Scientist: The target is an AraC family transcriptional regulator from Actinomycetota, possibly a single domain of it: MHAGVRDQFQDLIISGLLLSQRHNYSNSIGSRVEPAAPRSVRLAIQACEASPEEPITVTDMARVAGVSIRSLQDGFKKYVGMSPTEYLRDVRLNRVREDLLSERALNTSIADIAFSWGFTHLGRFAKTYHDRFGELPSETLRR

The starting design is an 80-residue minibinder: SKEFAKEIGRILMKIDGGGIMDYLIIMKNIKKGLEMALPKLEKMLKSLKKEETDDEDAKKSFIKLYEKLIEKVKDELKNQ

Structure prediction before any mutation:
């Protein structure tokens, strides 16, 4: 596998995330900001929430946040209580649950919803979902 | 079509045995990229059918989705 090609694709993803970051920052100028995690952690959280279905790495998150990978991981542990990778997965799981509970579920399969949020493996998806929410995806859908 | 090929490329980046190179190959040469994608999707379906699960409804939906994806790739290759 050619590493240079992977880096080019990651640069395109990062460019899109940086444009989103600049937009969000501009929209926040002059507004009251709640006391929260450091800016670097907030920017990485925004990147995760903007496109959680994309294959964002911890390296990509650190680039968006403008810090080293170690600094980002330390910040997430201290202020979020989980790693950046665990946070992204949690965002994805919450989006799946929201869709399973919404009227969208009437016209959409469990697999379609899972795929839309980046889950392509049945076993990993179902186990992680159950560990997080205490019920299976199909049990949520039946509610 | 270019939009369908892009969708398949994004899916390949998320499955075992796939990655960004699969996406880039598809975008450069749709026919070749889809020919390489097909065995990877078929491997996922084969593994899925063997998998034991507590959520049989989820399993059925995943099987149907992979079967539909494979059918669409085969149809697209027929038209290339």
């Amino acid at each position: 596998m050619h590493a240079g090609v992977r880096d080019q694709f990651q640069d395109l993803i990062i460019s899109g995330l940086l444009l989103s970051q600049r937009h969000n920052y501009s929209n926040s100028i002059g507004s009251r900001v709640e006391p929260a995690a450091p800016r670097s952690v907030r920017l990485a959280i925004q990147a995760c929430e903007a496109s959680p279905e994309e294959p964002i790495t911890v390296t990509d998150m650190a680039r968006v946040a403008g810090v080293s990978i170690r600094s980002l991981q330390d910040g997430f542990k201290k202020y979020v209580g989980m790693s950046p990778t665990e946070y992204l997965r949690d965002v994805r799981l919450n989006r799946v649950r929201e869709d399973l509970l919404s009227e969208r579920a009437l016209n959409t399969s469990i697999a379609d919803i899972a795929f839309s949020w980046g889950f392509t493996h049945l076993g990993r998806f179902a186990k992680t979902y159950h560990d997080r929410f205490g019920e299976l995806p199909s049990e949520t859908l039946r509610r | 079509s270019k939009e369908f090929a892009k969708e398949i490329g994004r899916i390949l980046m998320k499955i075992d045995g796939g990655g960004i190179m699969d996406y880039l190959i598809i975008m450069k040469n749709i026919k070749k990229g889809l020919e390489m994608a097909l065995p990877k999707l078929e491997k996922m379906l084969k593994s899925l059918k063997k998998e034991e699960t507590d959520d049989e409804d989820a399993k059925k939906s995943f099987i149907k989705l992979y079967e539909k994806l494979i059918e669409k790739v085969k149809d697209e290759l027929k038209n290339q």

Every structure and every effect on binding here is computed rather than measured.

Compared with the starting design, does R10G/M21F/D55N improve binding?

Colleague: No, predicted binding declines sharply. In the starting binder, Arg10 forms a salt bridge with target Glu54, Met21 rests against target Met1, and Asp55 hydrogen-bonds to target Ser138. The variant cannot be placed reliably. Glycine removes the charge and may loosen helix 1, but the trial does not separate the mutations.

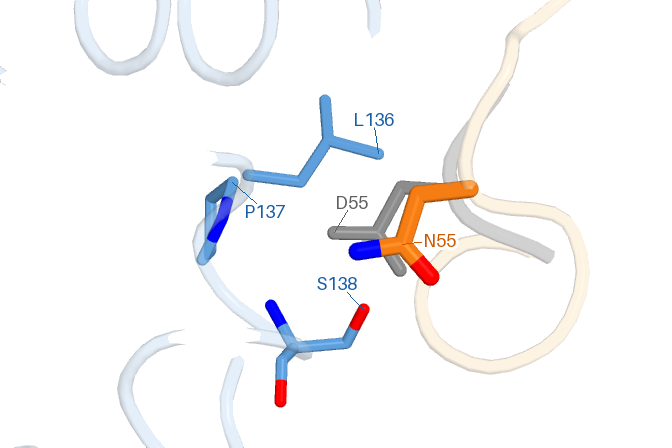
D55N is overlaid on the earlier pose near target Leu136, Pro137 and Ser138, with the old side chain gray, the new one orange and target residues blue. Here and below, any dashes link polar atoms that lie close in one sampled model; the discussion ignores those that don't recur across predictions.

Scientist: Which direction does affinity move with K14L/I15F/L24V?

Colleague: Upward, in the prediction, so this becomes the parent sequence for further mutations. In binder helix 1, Leu14 trades a backbone hydrogen bond to target Thr120 for packing against target Pro55, Gly118 and Thr120. Binder Phe15 stays against Thr120, while binder Val24 touches target His2 as well as Val5. A nonpolar residue may suit the Pro55 surface better than lysine, though any of the mutations could contribute.

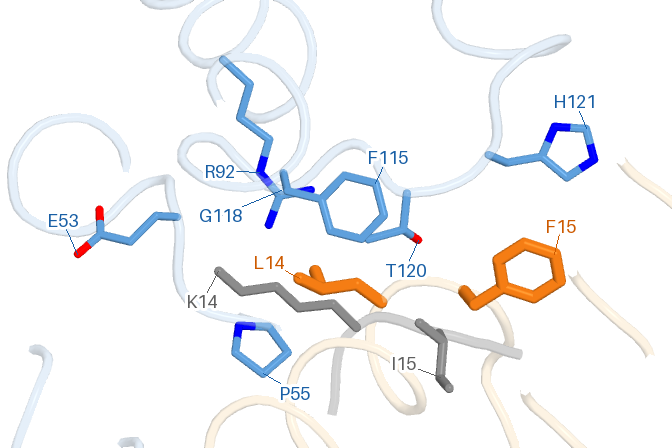
K14L and I15F are shown with target residues including Pro55, Gly118 and Thr120.

Scientist: Is L14F likely to gain or lose affinity?

Colleague: Likely to gain, by the prediction, and Phe14 joins the parent sequence. It keeps target Pro55 and Gly118 and now reaches Arg92 instead of Thr120. A flat aromatic ring can lie well against proline and arginine, which may explain the advantage over leucine.

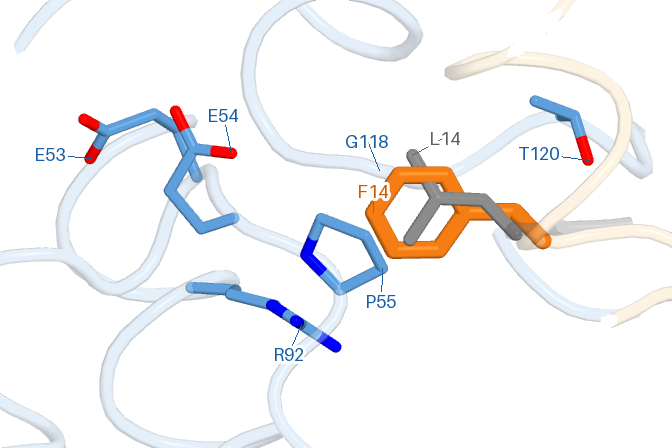
L14F is shown among target Pro55, Arg92, Gly118 and Thr120.

Scientist: Does V24N/D54Y/D57Y bind less or more avidly than the parent sequence?

Colleague: Less avidly, as modelled. Binder Asp57 in helix 4 gives up its salt bridge to target Arg142, and the tyrosine lies against target Ile110, Ser138 and Leu141 instead. Binder Asn24 only grazes target His2 and Val5, as binder Tyr54 does target Leu136. The new packing apparently fails to repay these losses.

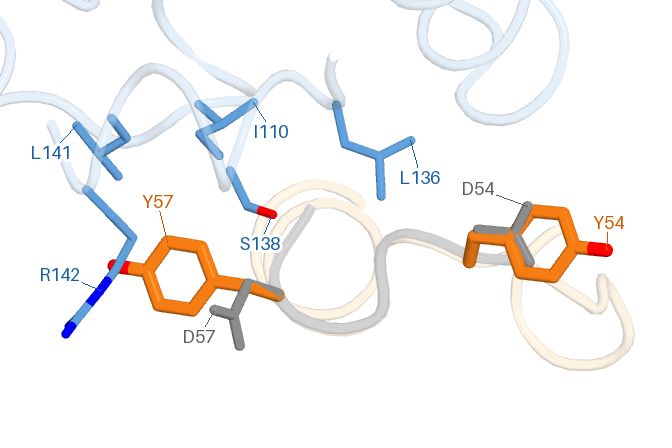
D57Y and D54Y are shown near target Ile110, Leu136, Ser138, Leu141 and Arg142.

Scientist: Does D16A/K59P/L69K enhance binding?

Colleague: No, it greatly reduces predicted binding, leaving no trustworthy arrangement of the complex. Alanine cannot keep binder Asp16's salt bridge to target Arg124. Proline replaces a lysine that touches target Leu122 and may distort binder helix 4, while Lys69 brings a charge near target Phe115. Any of these could hurt.

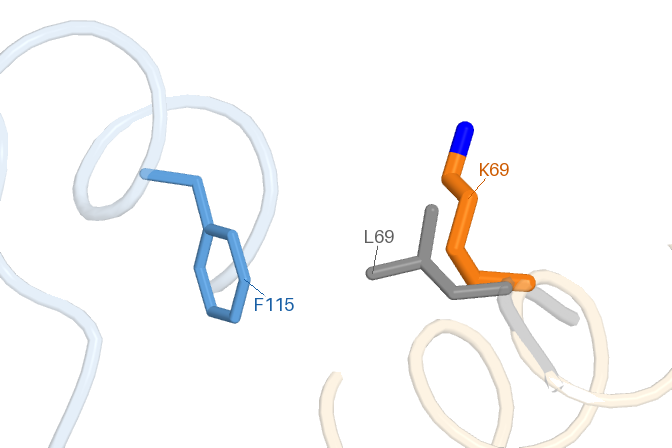
L69K is overlaid on the earlier pose beside target Phe115.

Scientist: Against the parent sequence, does F62M improve binding?

Colleague: No, computed binding falls steeply. Binder Phe62, in helix 4, nestles among target Ala111, Ala114, Phe115, Thr120, Leu122 and Phe125. With methionine alone changed, no dependable binding mode emerges. This largely hydrophobic pocket seems to need the shape and rigidity of the ring.

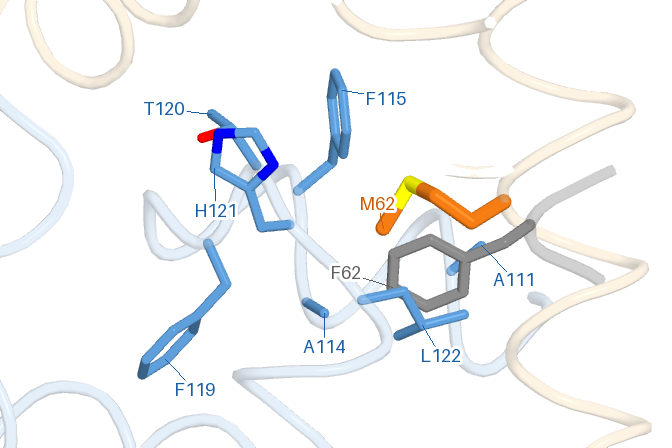
F62M is shown among target residues including Ala111, Ala114, Phe115 and Leu122.

Scientist: Which way does affinity go with I20F/S47E/Y66L?

Colleague: Downward, as predicted for the three together. Binder Ile20, in helix 2, fits against target Val5, Arg6 and Phe9, whereas the bulkier phenylalanine finds no lasting contact. Binder Leu66 still touches target Phe115 but lacks tyrosine's hydrogen bond to the target Thr120 backbone. Binder position 47 has no stable contact either way, so the other mutations are likelier causes.

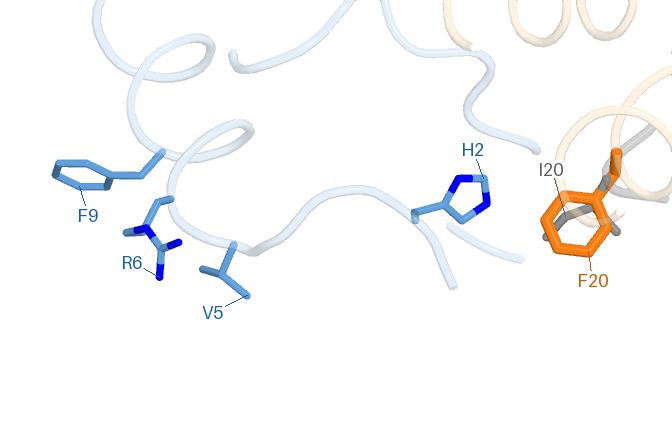
I20F is shown beside target His2, Val5, Arg6 and Phe9.

Scientist: Would you expect Y66N to gain or lose affinity?

Colleague: It is expected to lose affinity. In binder helix 4, Asn66 keeps neither the packing against target Phe115 nor the bond to Thr120, and binder Asp16 also loses its salt bridge. Asparagine can form hydrogen bonds, but it is probably too short to stand in for tyrosine.

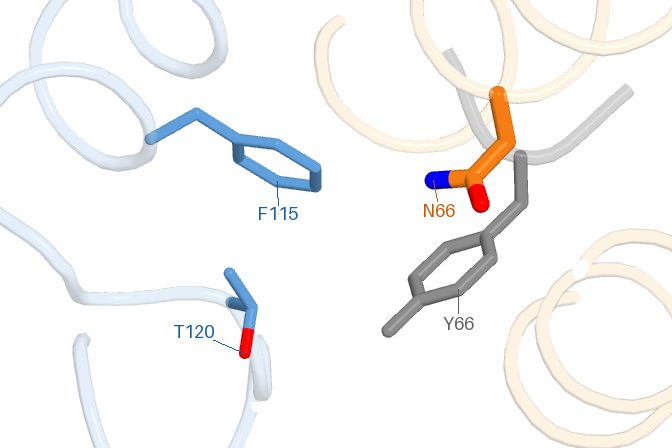
Y66N is shown with target Phe115 and Thr120.

Scientist: Does F15H/I20V/L65F bind less or more avidly?

Colleague: Less avidly, in the prediction. Binder His15 adds hydrogen bonds to target Thr120 and His121, and binder Phe65 adds contact with target Asp112. However, the smaller binder Val20 merely brushes target Arg6, and the salt bridge from binder Asp16 to target Arg124 disappears. Those losses may outweigh the new bonds.

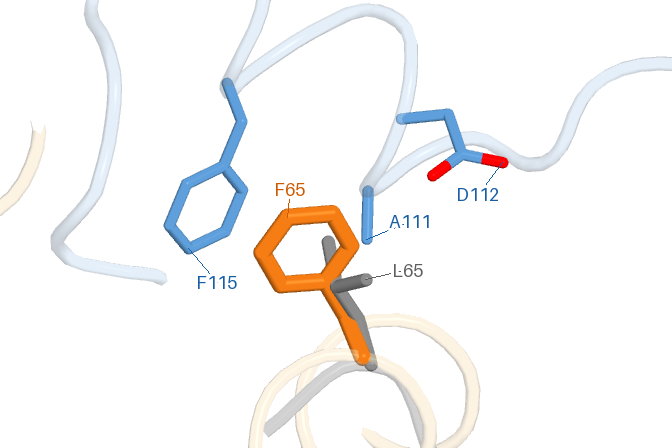
L65F is shown against target Ala111, Asp112 and Phe115.

Scientist: Does F14K/F62V/L65W enhance binding?

Colleague: No, modelled binding is far weaker, and the binder's placement is uncertain. The mutations remove the rings facing target Pro55 and the target's Phe115 pocket, while tryptophan may crowd target Ala111. Losing binder Phe62 is a plausible cause given F62M, but it is not isolated here.

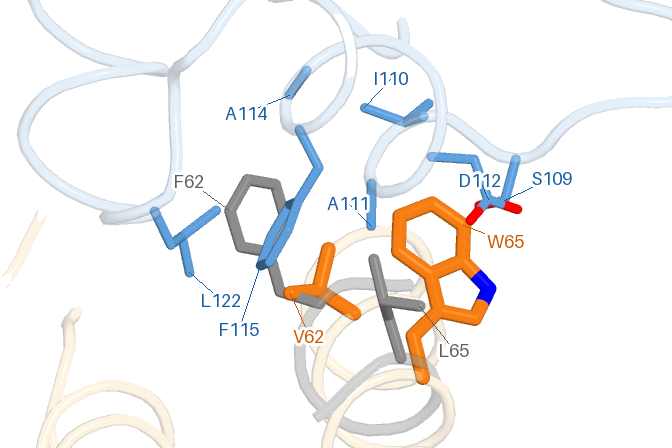
F62V and L65W are overlaid on the earlier pose near target Ala111, Ala114, Phe115 and Leu122.

Scientist: Does S61E/F62Y/Y66L bind better than the parent sequence?

Colleague: No, predicted binding drops greatly, with no reliable structure to inspect. Binder Ser61 normally hydrogen-bonds to target Ser109 and the backbone of Ile110 and Ala111, a close fit that glutamate probably cannot copy. Binder Tyr62 would push a hydroxyl into the hydrophobic pocket, while Y66L removes one that has a partner.

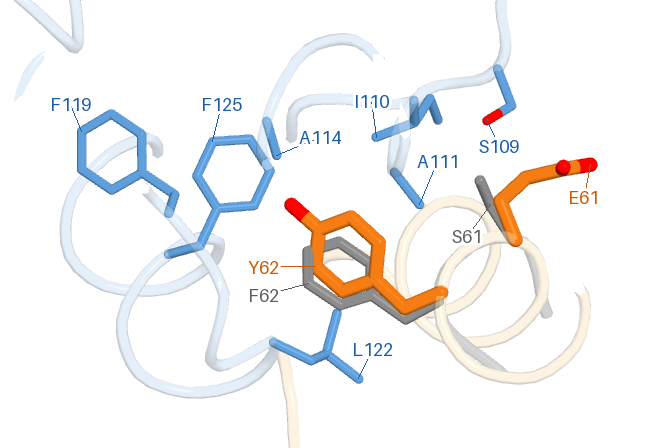
F62Y and S61E are overlaid on the earlier pose near target Ser109, Ile110, Ala111 and Phe125.

Scientist: In which direction does F14W move affinity?

Colleague: Far downward, as computed. Binder Trp14 keeps target Pro55 and Gly118 but exchanges Arg92 for Thr120. Nearby, binder Arg10 loses its bond to the target Phe115 backbone and regains the Glu54 salt bridge. The larger ring may shift helix 1, though these modest contact changes do not explain the size of the drop.

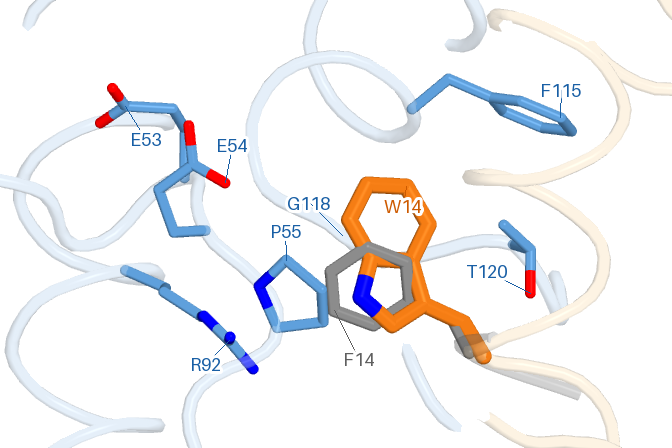
F14W is shown among target Pro55, Arg92, Gly118 and Thr120.

Scientist: Is D54N likely to gain or lose affinity?

Colleague: Likely neither; predicted affinity holds, and the parent sequence keeps Asp54. This binder loop position leans on target Leu136 with either side chain, suggesting that its charge matters little.

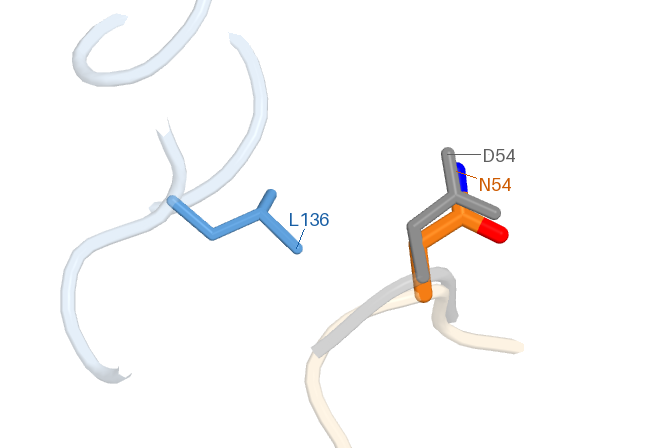
D54N is shown beside target Leu136.

Scientist: Does M13Q/F15I/A58M bind less or more avidly?

Colleague: About equally, as modelled, so it is not carried forward. Binder Met58 extends beyond target Ile110 to Leu122, Phe125, Ala126 and Pro137. Meanwhile, binder Gln13 loses target Phe9, and binder Asp54 and Asp55 lose target Leu136. Binder Ile15 still touches target Thr120. Gains and losses may cancel, or each may be small.

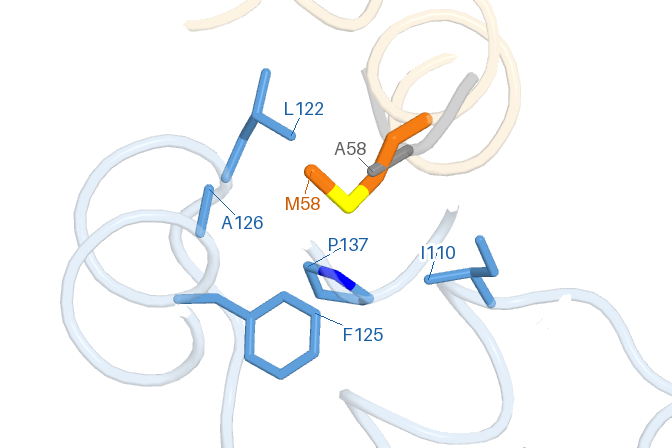
A58M is shown among target Ile110, Leu122, Phe125, Ala126 and Pro137.

Scientist: Does F14V/S61V/L65V enhance binding?

Colleague: No, it severely reduces predicted binding, and no convincing complex emerges. Valine offers less reach toward target Pro55 and Phe115, and lacks binder Ser61's hydroxyl. It also favors helices only weakly, and all these positions are helical, so both fit and fold could suffer.

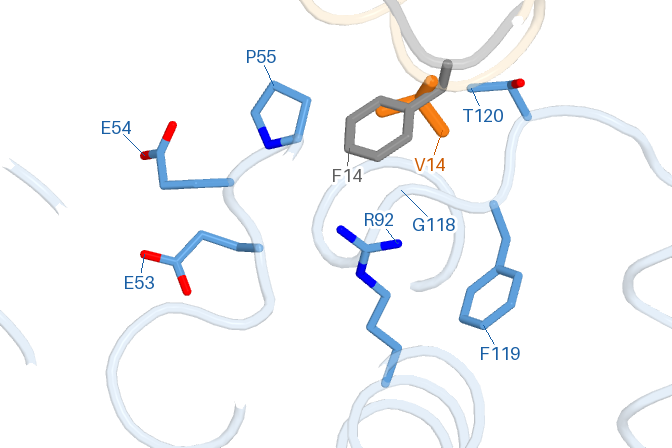
F14V is overlaid on the earlier pose near target Pro55, Arg92 and Gly118.

Scientist: Compared with the parent sequence, does F14Y improve binding?

Colleague: No, computed binding declines. Binder Tyr14 retains target Pro55, Arg92 and Gly118 and hydrogen-bonds to the target Glu53 backbone. But binder Arg10 loses its own bond to that backbone, and binder helix 2 loses some packing. The hydroxyl may simply displace an existing partner.

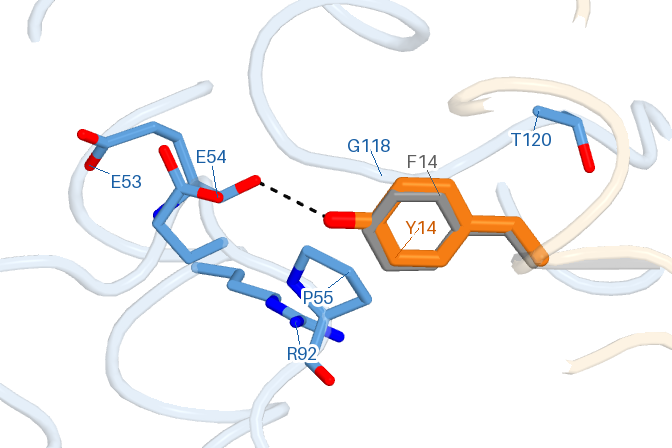
F14Y is shown with target Glu53, Pro55, Arg92 and Gly118.

Scientist: Where does affinity move with S47N?

Colleague: Essentially nowhere in the prediction, and the parent sequence keeps Ser47. Neither side chain at this position in binder helix 3 holds a contact with the target, which fits the lack of effect.

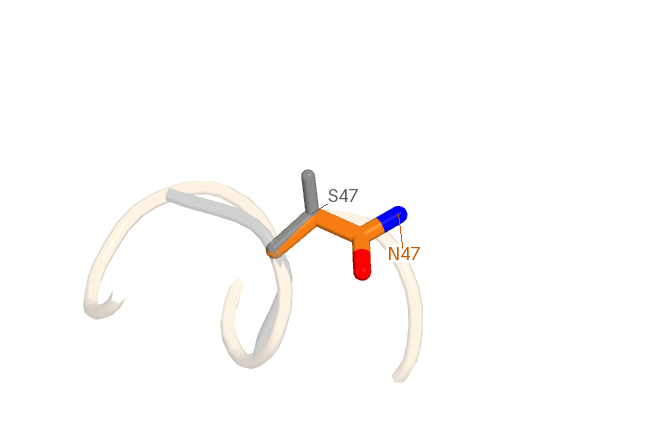
S47N is shown with no target residue close enough to draw.

Scientist: Should T53S/L65M/L69F gain or lose affinity?

Colleague: It is predicted to lose a great deal. In the binder loop, Ser53 lacks threonine's methyl group and scarcely reaches target Leu122. Yet binder Met65 keeps target Ala111 and Phe115 and adds Asp112, while binder Phe69 settles against Phe115. The contacts do not account for so large a loss.

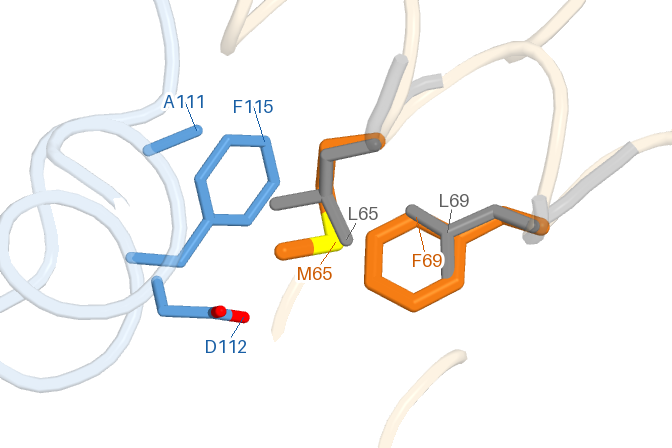
L65M and L69F are shown near target Ala111, Asp112 and Phe115.

Scientist: Which design comes out best overall?

Colleague: The predictions favor the starting design with K14F/I15F/L24V, whose interface is modelled with confidence: SKEFAKEIGRILMFFDGGGIMDYVIIMKNIKKGLEMALPKLEKMLKSLKKEETDDEDAKKSFIKLYEKLIEKVKDELKNQ

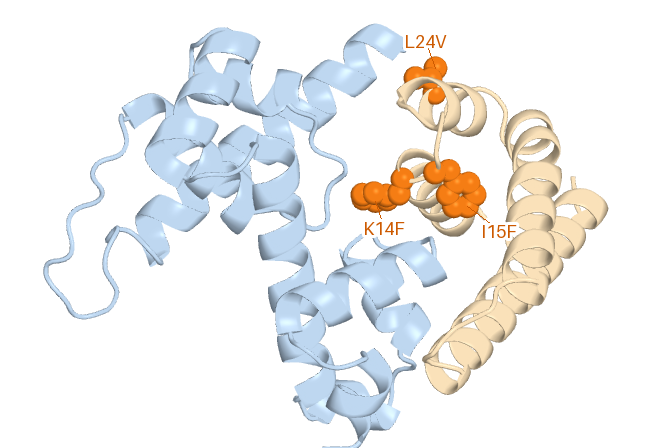
The whole final complex is shown with the target pale blue, the binder pale orange and the side chains of K14F/I15F/L24V as orange spheres.

Scientist: What does this target want from a binder?

Colleague: The predictions favor well-fitted aromatic residues at binder positions 14, 62 and 66. Phe62 fills the target pocket around Phe115, Leu122 and Phe125. Tyr66 combines packing against target Phe115 with a bond to the Thr120 backbone. Phe14 faces target Pro55, Arg92 and Gly118, and does better than leucine, tyrosine or tryptophan. Single mutations support each of these choices.

With less certainty, because their mutations come in groups, the predictions favor keeping binder Ile20 against the target's first helix, a small hydrogen-bonding Ser61, and acidic Asp16 and Asp57 opposite target Arg124 and Arg142. Binder positions 47 and 54 tolerate asparagine. The changes to avoid are replacing Phe62, enlarging Phe14, shortening Tyr66 and, probably, putting glycine or proline into the contacting helices. Extra contacts alone do not ensure better predicted binding, especially when existing ones are lost.